# Antibody Fv design against a Streptococcus YceD family protein

Target, the YceD family protein or one domain of it (residues unprefixed): MKLNIQEIRKQSEGLNFEQTLDLVDDLRARNQEILDVKDILAVGKVQYEDRMYFLDYQLSYTIVLASSRSMEPVELVESYPVTEVFMEGATNHLNQEIVDDDLVLPIENGALDLAESVSDNILL

Starting Fv (heavy chain H:, light chain L:, each numbered sequentially): VH: EVQLVQSGAEVKKPGASVKVSCKASGYPRGMPLAHWVRQAPGQGLEWMGRIVIVSGTTNYAQKFQGRVTMTRDTSISTAYMELSRLRSDDTAVYYCARNSLDYWGQGTLVTVSS VL: QSVLTQPPSVSEAPRQRVTISCSGSSSIIGGNEVHWYQQLPGKAPKLLIYYVNRRPAGVSDRFSGSKSGTSASLAISGLQSEDEADYYCAAVDPSLKSAVFGGGTKLTVL

Predicted structure:
Amino acid sequence: MKLNIQEIRKQSEGLNFEQTLDLVDDLRARNQEILDVKDILAVGKVQYEDRMYFLDYQLSYTIVLASSRSMEPVELVESYPVTEVFMEGATNHLNQEIVDDDLVLPIENGALDLAESVSDNILL
Amino acid sequence: EVQLVQSGAEVKKPGASVKVSCKASGYPRGMPLAHWVRQAPGQGLEWMGRIVIVSGTTNYAQKFQGRVTMTRDTSISTAYMELSRLRSDDTAVYYCARNSLDYWGQGTLVTVSS
Amino acid sequence: QSVLTQPPSVSEAPRQRVTISCSGSSSIIGGNEVHWYQQLPGKAPKLLIYYVNRRPAGVSDRFSGSKSGTSASLAISGLQSEDEADYYCAAVDPSLKSAVFGGGTKLTVL
């Protein structure tokens, strides 16, 4: 699911979303210990301010992990807020100091990728 | 484990400055935002300002504009708050909090007395 | 006077239910995200409720939140002596550029 930056900019009070996601195949490909991820829900808002996009949402899901020690799968229910900041371009010659590249979240194809944000946070 | 660890207590004279640090650890992607909130003895919470760690962009409460400076060092995952021209009514516990104010540091007592 | 108004204190008997109010203007309450914090004596504030009515993992379902018009509410059911604390509402700008706290409410369990 992608959040269009032009639509975000038009909403003075921000763009609200409530999304269920099915990411289990992609998540398992990236982490072999993941057996299942159920009930992925992202509820929040994205707001544009001062050339930045503030993505702030609640992430909830149930994750089932393999355990080599116990031989039993481990099921965890997770619920926590996520905050991420995206910037227009890497630097602006007129108005910005140098930004730490390790902390910059890029904007690709004019959109913020919510599914990618959710996947990255589950894998952390 | 996730932690915000602040620098130790400080005693200052009126007219001096204080700089408090807040180091984030246990956050795999670091801390994109830091807020500073203070609490005078027996009083409520007072928001002072916020810094976007990735850009250095700040926004200060009007009450502190001109006296507060918020900075960061991204290489050590640390935010800083400096308050200048201290007065006795600046005596408070100073907290950092990340992001949407979801996790808080332990607080730093700053005492301003002659 | 705080921009967000909370009663200075509330009290209720063990195992009962209490509601703590947080009143503001329609622009403050309606235009921002409302969070609730618990502060135990001598401790830093702890997030209790965010986005009006969401609980982080680890927070008991005895705590709930709601919002209507110019007011937000924190409800605590099944009161326990461990719930004695100061409770703060906060209105947090959606771009996280500002926040304002209510004056705080001291809860006593009698």
């Amino acid at each position: 699911m992608k959040l269009n930056i032009q639509e975000i900019r038009k909403q003075s009070e921000g763009l609200n979303f409530e999304q269920t996601l099915d990411l289990v195949d992609d998540l398992r490909a990236r982490n072999q210990e993941i057996l299942d991820v159920k009930d992925i829900l992202a509820v929040g808002k994205v707001q544009y301010e001062d050339r930045m996009y503030f993505l702030d949402y609640q992430l909830s899901y149930t994750i089932v992990l393999a355990s080599s020690r116990s031989m039993e799968p481990v099921e965890l229910v997770e619920s926590y807020p996520v905050t991420e900041v995206f910037m227009e371009g890497a630097t602006n010659h007129l108005n910005q100091e140098i930004v730490d590249d390790d902390l910059v979240l890029p904007i690709e194809n004019g959109a913020l990728d919510l599914a990618e944000s959710v996947s990255d946070n589950i894998l952390l | 484990e996730v932690q915000l660890v602040q620098s130790g207590a400080e005693v200052k004279k009126p007219g001096a400055s204080v700089k408090v640090s807040c180091k984030a650890s246990g956050y795999p992607r670091g801390m994109p935002l830091a807020h500073w909130v203070r609490q005078a003895p027996g009083q409520g919470l007072e928001w002072m300002g916020r810094i976007v760690i990735v850009s250095g962009t700040t926004n200060y409460a009007q009450k502190f504009q001109g006296r507060v400076t918020m900075t960061r060092d991204t290489s050590i995952s640390t935010a800083y708050m400096e308050l200048s021209r201290l007065r006795s009514d600046d005596t408070a516990v100073y907290y950092c909090a990340r992001n949407s104010l979801d996790y808080w540091g332990q607080g730093t007592l700053v005492t301003v007395s002659s | 006077q705080s921009v967000l108004t909370q009663p200075p204190s509330v009290s209720e008997a063990p195992r009962q239910r209490v509601t703590i109010s947080c009143s503001g203007s329609s622009s403050i309450i309606g235009g921002n995200e409302v969070h609730w914090y618990q502060q135990l004596p001598g401790k830093a504030p702890k997030l209790l409720i965010y986005y009006v009515n969401r609980r982080p993992a680890g927070v008991s379902d005895r705590f709930s939140g709601s919002k209507s018009g110019t007011s937000a509410s924190l409800a605590i059911s099944g009161l326990q002596s461990e719930d004695e604390a100061d409770y703060y509402c906060a209105a947090v700008d959606p771009s996280l550029k500002s926040a304002v706290f209510g004056g705080g409410t001291k809860l006593t369990v009698l």

Every structure and binding outcome here was computed, and none was measured.

## L:Tyrosine 51 to serine

L:Tyr51, in CDR-L2, hydrogen-bonded to both the side chain and backbone of target Asp56. With serine there, predicted binding was far weaker, and the starting Fv remained the working design. No reliable pose emerged. Serine keeps a hydroxyl but is probably too short to place it against that strand.

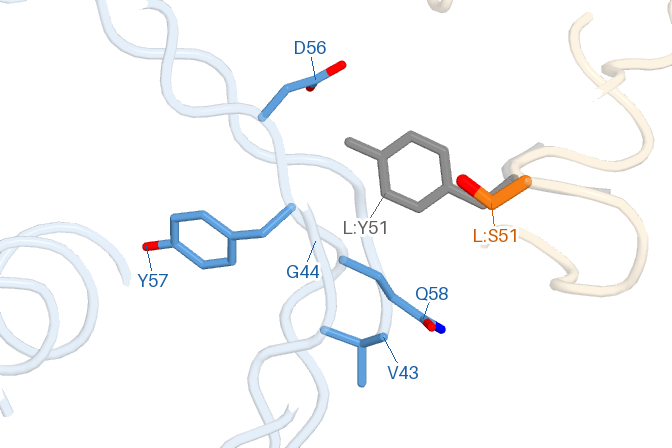
L:Tyrosine 51 to serine near Asp56 and Gln58, with the old side chain gray, the new one orange and target residues blue. Each close-up shows one of several predicted models, with close polar atoms joined by dashes; the discussion ignores those that don't recur across predictions.

## H:Arginine 50 to isoleucine, L:tyrosine 50 to methionine, L:arginine 54 to tyrosine

H:Arg50 grazed Phe54. Framework residue L:Tyr50 and CDR-L2's L:Arg54 both hydrogen-bonded to and packed against Gln58, and the tyrosine also lay on Pro81. This candidate ranked far worse and was dropped. It could not be placed with confidence. Removing the polar partners of Gln58 may have hurt, but no mutation was isolated.

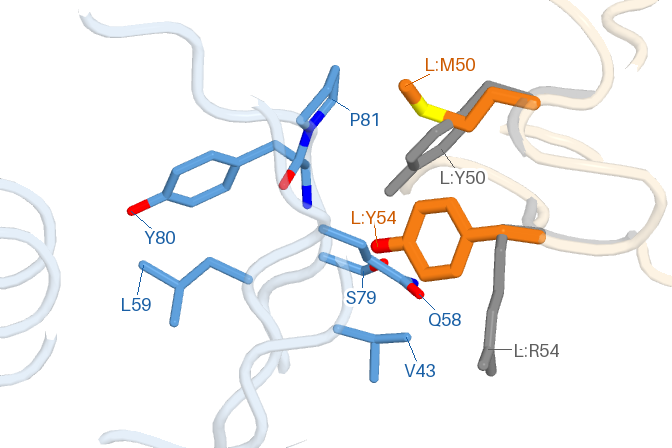
L:Tyrosine 50 to methionine and L:arginine 54 to tyrosine near Gln58 and Pro81.

## H:Valine 54 to isoleucine, L:arginine 54 to leucine

H:Val54, in CDR-H2, rested on the loop residues Leu103 and Val104, while L:Arg54 bonded to Gln58. The pair was predicted to bind more tightly and became the working design.

H:Ile54 packed on Val104, and L:Leu54 on Val43 and Gln58. L:Tyr50 took over a hydrogen bond to Asp56 from L:Tyr51, which now touched Gly44. Nonpolar packing plausibly outweighed the arginine's lost bond, though either mutation could have driven the gain.

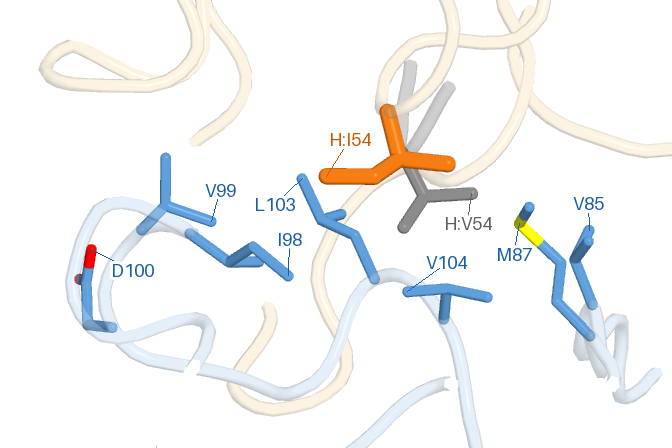
H:Valine 54 to isoleucine near Leu103 and Val104.

## L:Serine 95 to asparagine

L:Ser95, in CDR-L3, sat against Gln47, Glu49 and Phe54. Asparagine reduced predicted binding and was not kept. It touched only Gln47, and elsewhere the L:Glu33–Lys45 salt bridge and the L:Tyr50–Asp56 bond disappeared. The larger amide may have fitted poorly, which new contacts such as H:Arg29–Asp120 did not offset.

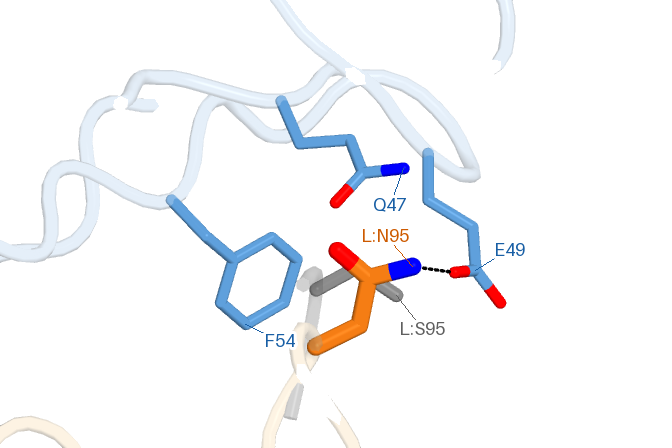
L:Serine 95 to asparagine near Gln47, Glu49 and Phe54.

## H:Tyrosine 27 to leucine, H:isoleucine 54 to leucine

H:Tyr27, in CDR-H1, had no consistent target contact, and H:Ile54 lay on Val104. Predicted binding became much weaker, so the working design stood. The pose was uncertain. The tyrosine may have supported its loop, or leucine's different branching may have suited Val104 less well.

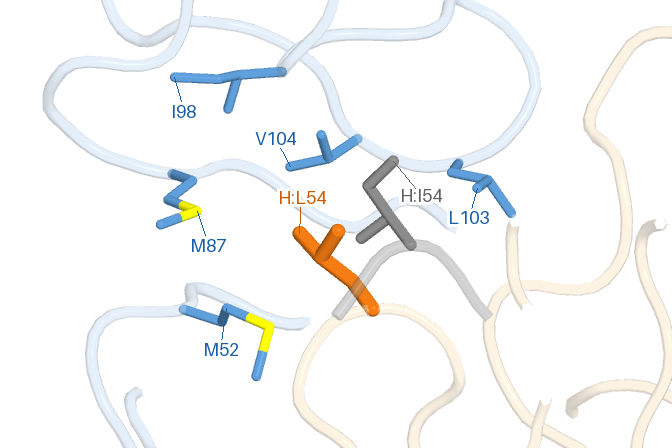
H:Isoleucine 54 to leucine near Met87, Leu103 and Val104.

## H:Methionine 31 to glutamate, L:serine 95 to lysine

H:Met31 brushed Leu103, and L:Ser95 met Gln47, Glu49 and Phe54. The candidate ranked much worse and was set aside. No dependable pose was found. Lysine might have paired with Glu49 but could also have crowded the site, as asparagine seemed to. A charge beside the nonpolar Leu103 was another possible cost.

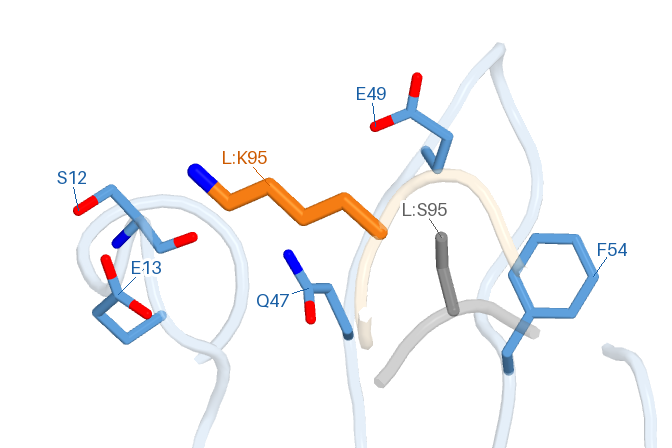
L:Serine 95 to lysine near Gln47, Glu49 and Phe54.

## H:Leucine 33 to phenylalanine

H:Leu33, in CDR-H1, packed against Phe54. The mutation was expected to reduce affinity sharply and was discarded. The new ring reached Thr83 as well as Phe54, and H:Arg50 paired with Glu49. However, L:Tyr50 lost Asp56, L:Pro94 lost Lys45 and L:Ser95 lost Phe54, suggesting that the extra bulk unsettled the light chain's fit.

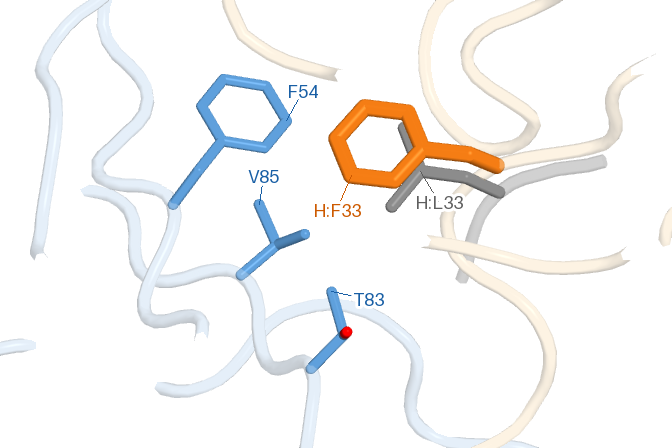
H:Leucine 33 to phenylalanine near Phe54, Thr83 and Val85.

## H:Isoleucine 54 to alanine, L:proline 94 to serine

H:Ile54 contacted Val104, and L:Pro94, in CDR-L3, lay across Lys45 and Gln47. This candidate was predicted to bind far more weakly and went no further. Its placement was unresolved. Alanine offers little nonpolar surface and serine is more flexible than proline, so both contact sites may have loosened.

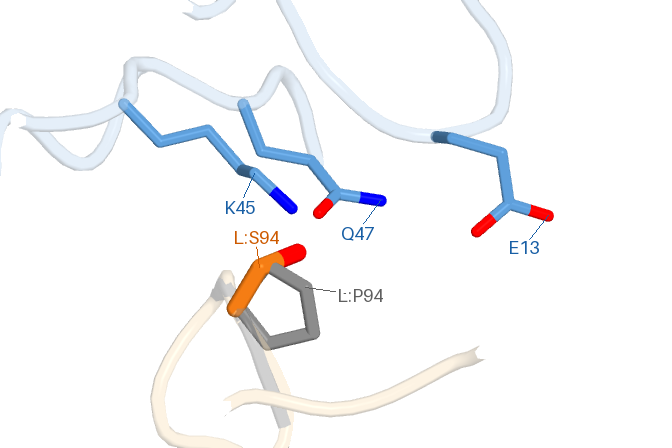
L:Proline 94 to serine near Lys45 and Gln47.

## L:Glutamate 33 to glutamine, L:proline 94 to serine

L:Glu33, in CDR-L1, formed a salt bridge with Lys45, beside L:Pro94 on Lys45 and Gln47. Predicted binding was weaker, and neither mutation was retained. L:Gln33 hydrogen-bonded to Asp56 and L:Ser94 to Lys45, while L:Tyr50 left Asp56 for Ser79 and the Tyr80 backbone. These neutral bonds apparently did not make up for the charge pair and the proline's packing.

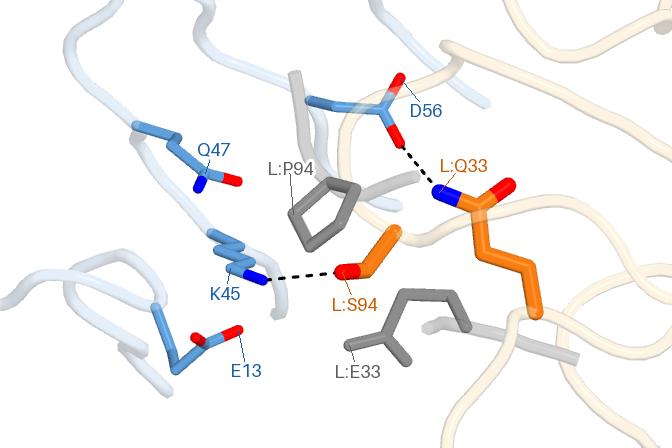
L:Proline 94 to serine and L:glutamate 33 to glutamine near Lys45, Gln47 and Asp56.

## H:Asparagine 99 to aspartate

H:Asn99, in CDR-H3, rested on Thr83. Aspartate ranked far worse, leaving the working design as it was. It still touched Thr83, but the pose moved, and the H:Val52–Met52 and L:Glu33–Lys45 contacts were lost. Since the side chains are nearly the same shape, the likely cost was an unpaired negative charge against an acidic target.

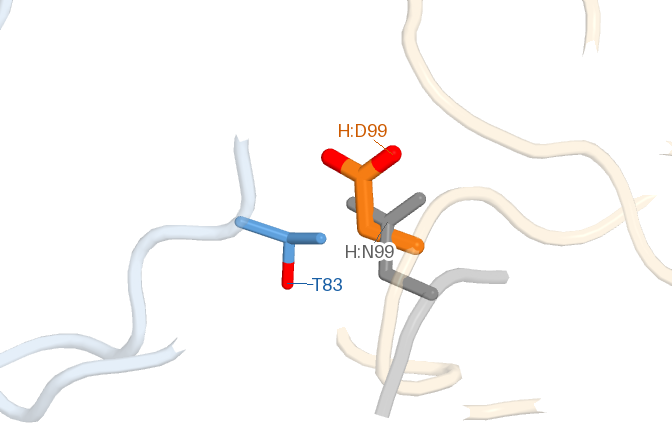
H:Asparagine 99 to aspartate beside Thr83.

## L:Proline 56 to leucine, L:alanine 57 to lysine, L:leucine 96 to phenylalanine

In CDR-L2, L:Pro56 skimmed Gln58 and Ser79, and L:Ala57 packed on Ser79 with a backbone-to-backbone hydrogen bond. L:Leu96, in CDR-L3, only lightly touched Asp56 and Thr83. Predicted binding improved, and all three mutations entered the working design.

L:Leu56 packed on Tyr80, L:Lys57 reached Glu78 and Tyr80 while keeping the backbone bond, and L:Phe96 lay on Asp56. The pose shifted, giving H:Arg29 new packing but breaking the L:Glu33–Lys45 bridge. Larger side chains probably filled loosely packed spots, although their separate contributions were unknown.

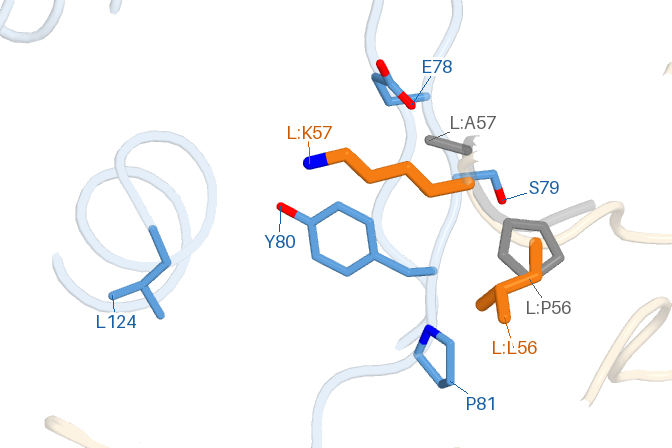
L:Alanine 57 to lysine and L:proline 56 to leucine near Glu78, Ser79 and Tyr80.

## H:Tyrosine 27 to tryptophan, H:leucine 33 to isoleucine, L:tyrosine 51 to glutamate

H:Tyr27 still lacked a stable contact, H:Leu33 now just grazed Phe54 and Thr83, and L:Tyr51 packed on Gln58. Together the mutations were expected to reduce affinity greatly, and they were dropped. No convincing pose formed. Losing the ring at L:51 may have hurt, as with serine, and glutamate could repel Asp56, but the heavy-chain mutations may also have contributed.

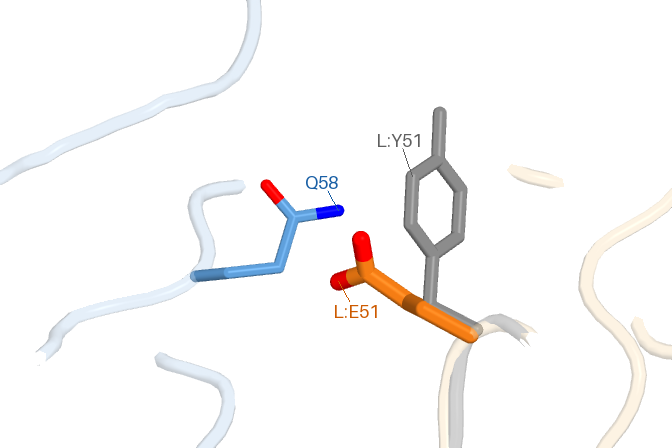
L:Tyrosine 51 to glutamate beside Gln58.

## H:Proline 28 to valine, H:arginine 29 to isoleucine, L:phenylalanine 96 to isoleucine

In CDR-H1, H:Pro28 touched Leu124, and H:Arg29 formed salt bridges with Glu84 and Asp120 while packing on Leu105 and Ser117. L:Phe96 covered Asp56. Predicted binding was far weaker, and the working design was kept. Without a trustworthy pose, the cause stayed open among altered loop shape, lost charge pairs and the missing ring.

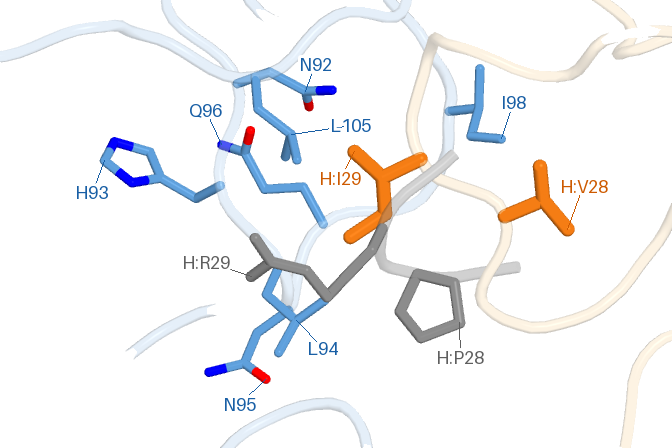
H:Arginine 29 to isoleucine and H:proline 28 to valine near Ile98 and Leu105.

## H:Arginine 29 to glutamine

This candidate changed only H:Arg29, the partner of Glu84, Asp120, Leu105 and Ser117. It ranked better and became the working design.

H:Gln29 merely brushed Asp102 and Leu103. The pose shifted, H:Pro28 left Leu124, H:Ile54 gained Met87, and the L:Glu33–Lys45 and L:Tyr50–Asp56 interactions returned. Arginine may have held the Fv in a less favorable position. Its salt bridges were dispensable, so their loss alone was unlikely to explain the previous candidate.

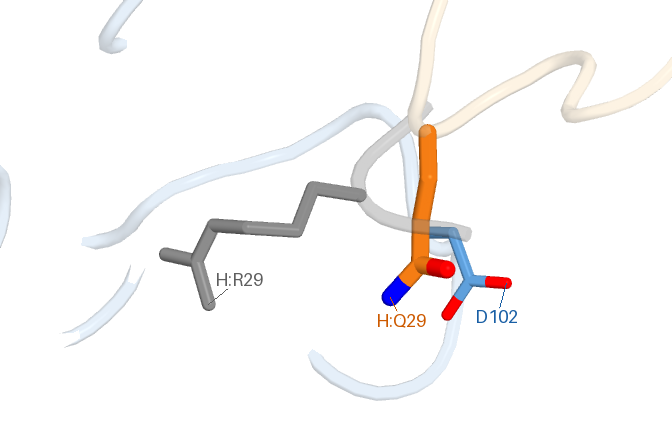
H:Arginine 29 to glutamine near Asp102.

## Final design

The best design overall ranked far better than the start and had a confidently predicted interface. It carried H:Gln29, H:Ile54, L:Leu54, L:Leu56, L:Lys57 and L:Phe96.

Final sequence: VH: EVQLVQSGAEVKKPGASVKVSCKASGYPQGMPLAHWVRQAPGQGLEWMGRIVIISGTTNYAQKFQGRVTMTRDTSISTAYMELSRLRSDDTAVYYCARNSLDYWGQGTLVTVSS VL: QSVLTQPPSVSEAPRQRVTISCSGSSSIIGGNEVHWYQQLPGKAPKLLIYYVNLRLKGVSDRFSGSKSGTSASLAISGLQSEDEADYYCAAVDPSFKSAVFGGGTKLTVL

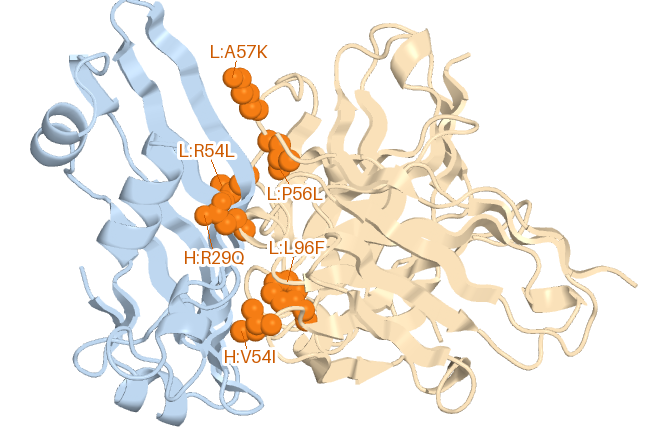
The final complex, with the target pale blue, the binder pale orange and side chains that differ from the start as orange spheres.

## What the target wants from a binder

The predictions favored tyrosines at L:50 and L:51, hydrogen-bonding to Asp56 and packing on the surrounding strands, with the CDR-L2 backbone bonded to Ser79. In the final model, complementary charges paired L:Glu33 with Lys45, L:Lys57 with Glu78 and L:Lys97 with Glu49.

Nonpolar side chains suited the other main sites: H:Val52 on Met52 and Phe54, H:Ile54 on Met87, Leu103 and Val104, L:Leu54 on Val43, L:Leu56 on Pro81, L:Pro94 on Lys45 and Gln47, and L:Phe96 on Phe54, Asp56 and Thr83. Support for these came from modelled contacts or combined mutations.

Single mutations gave the clearest guidance. The predictions favored glutamine over arginine at H:29, and disfavored shrinking L:Tyr51, enlarging L:Ser95 or H:Leu33, and placing a negative charge at H:99. New salt bridges did not ensure stronger predicted binding, particularly when the light chain lost contacts around Lys45 and Asp56.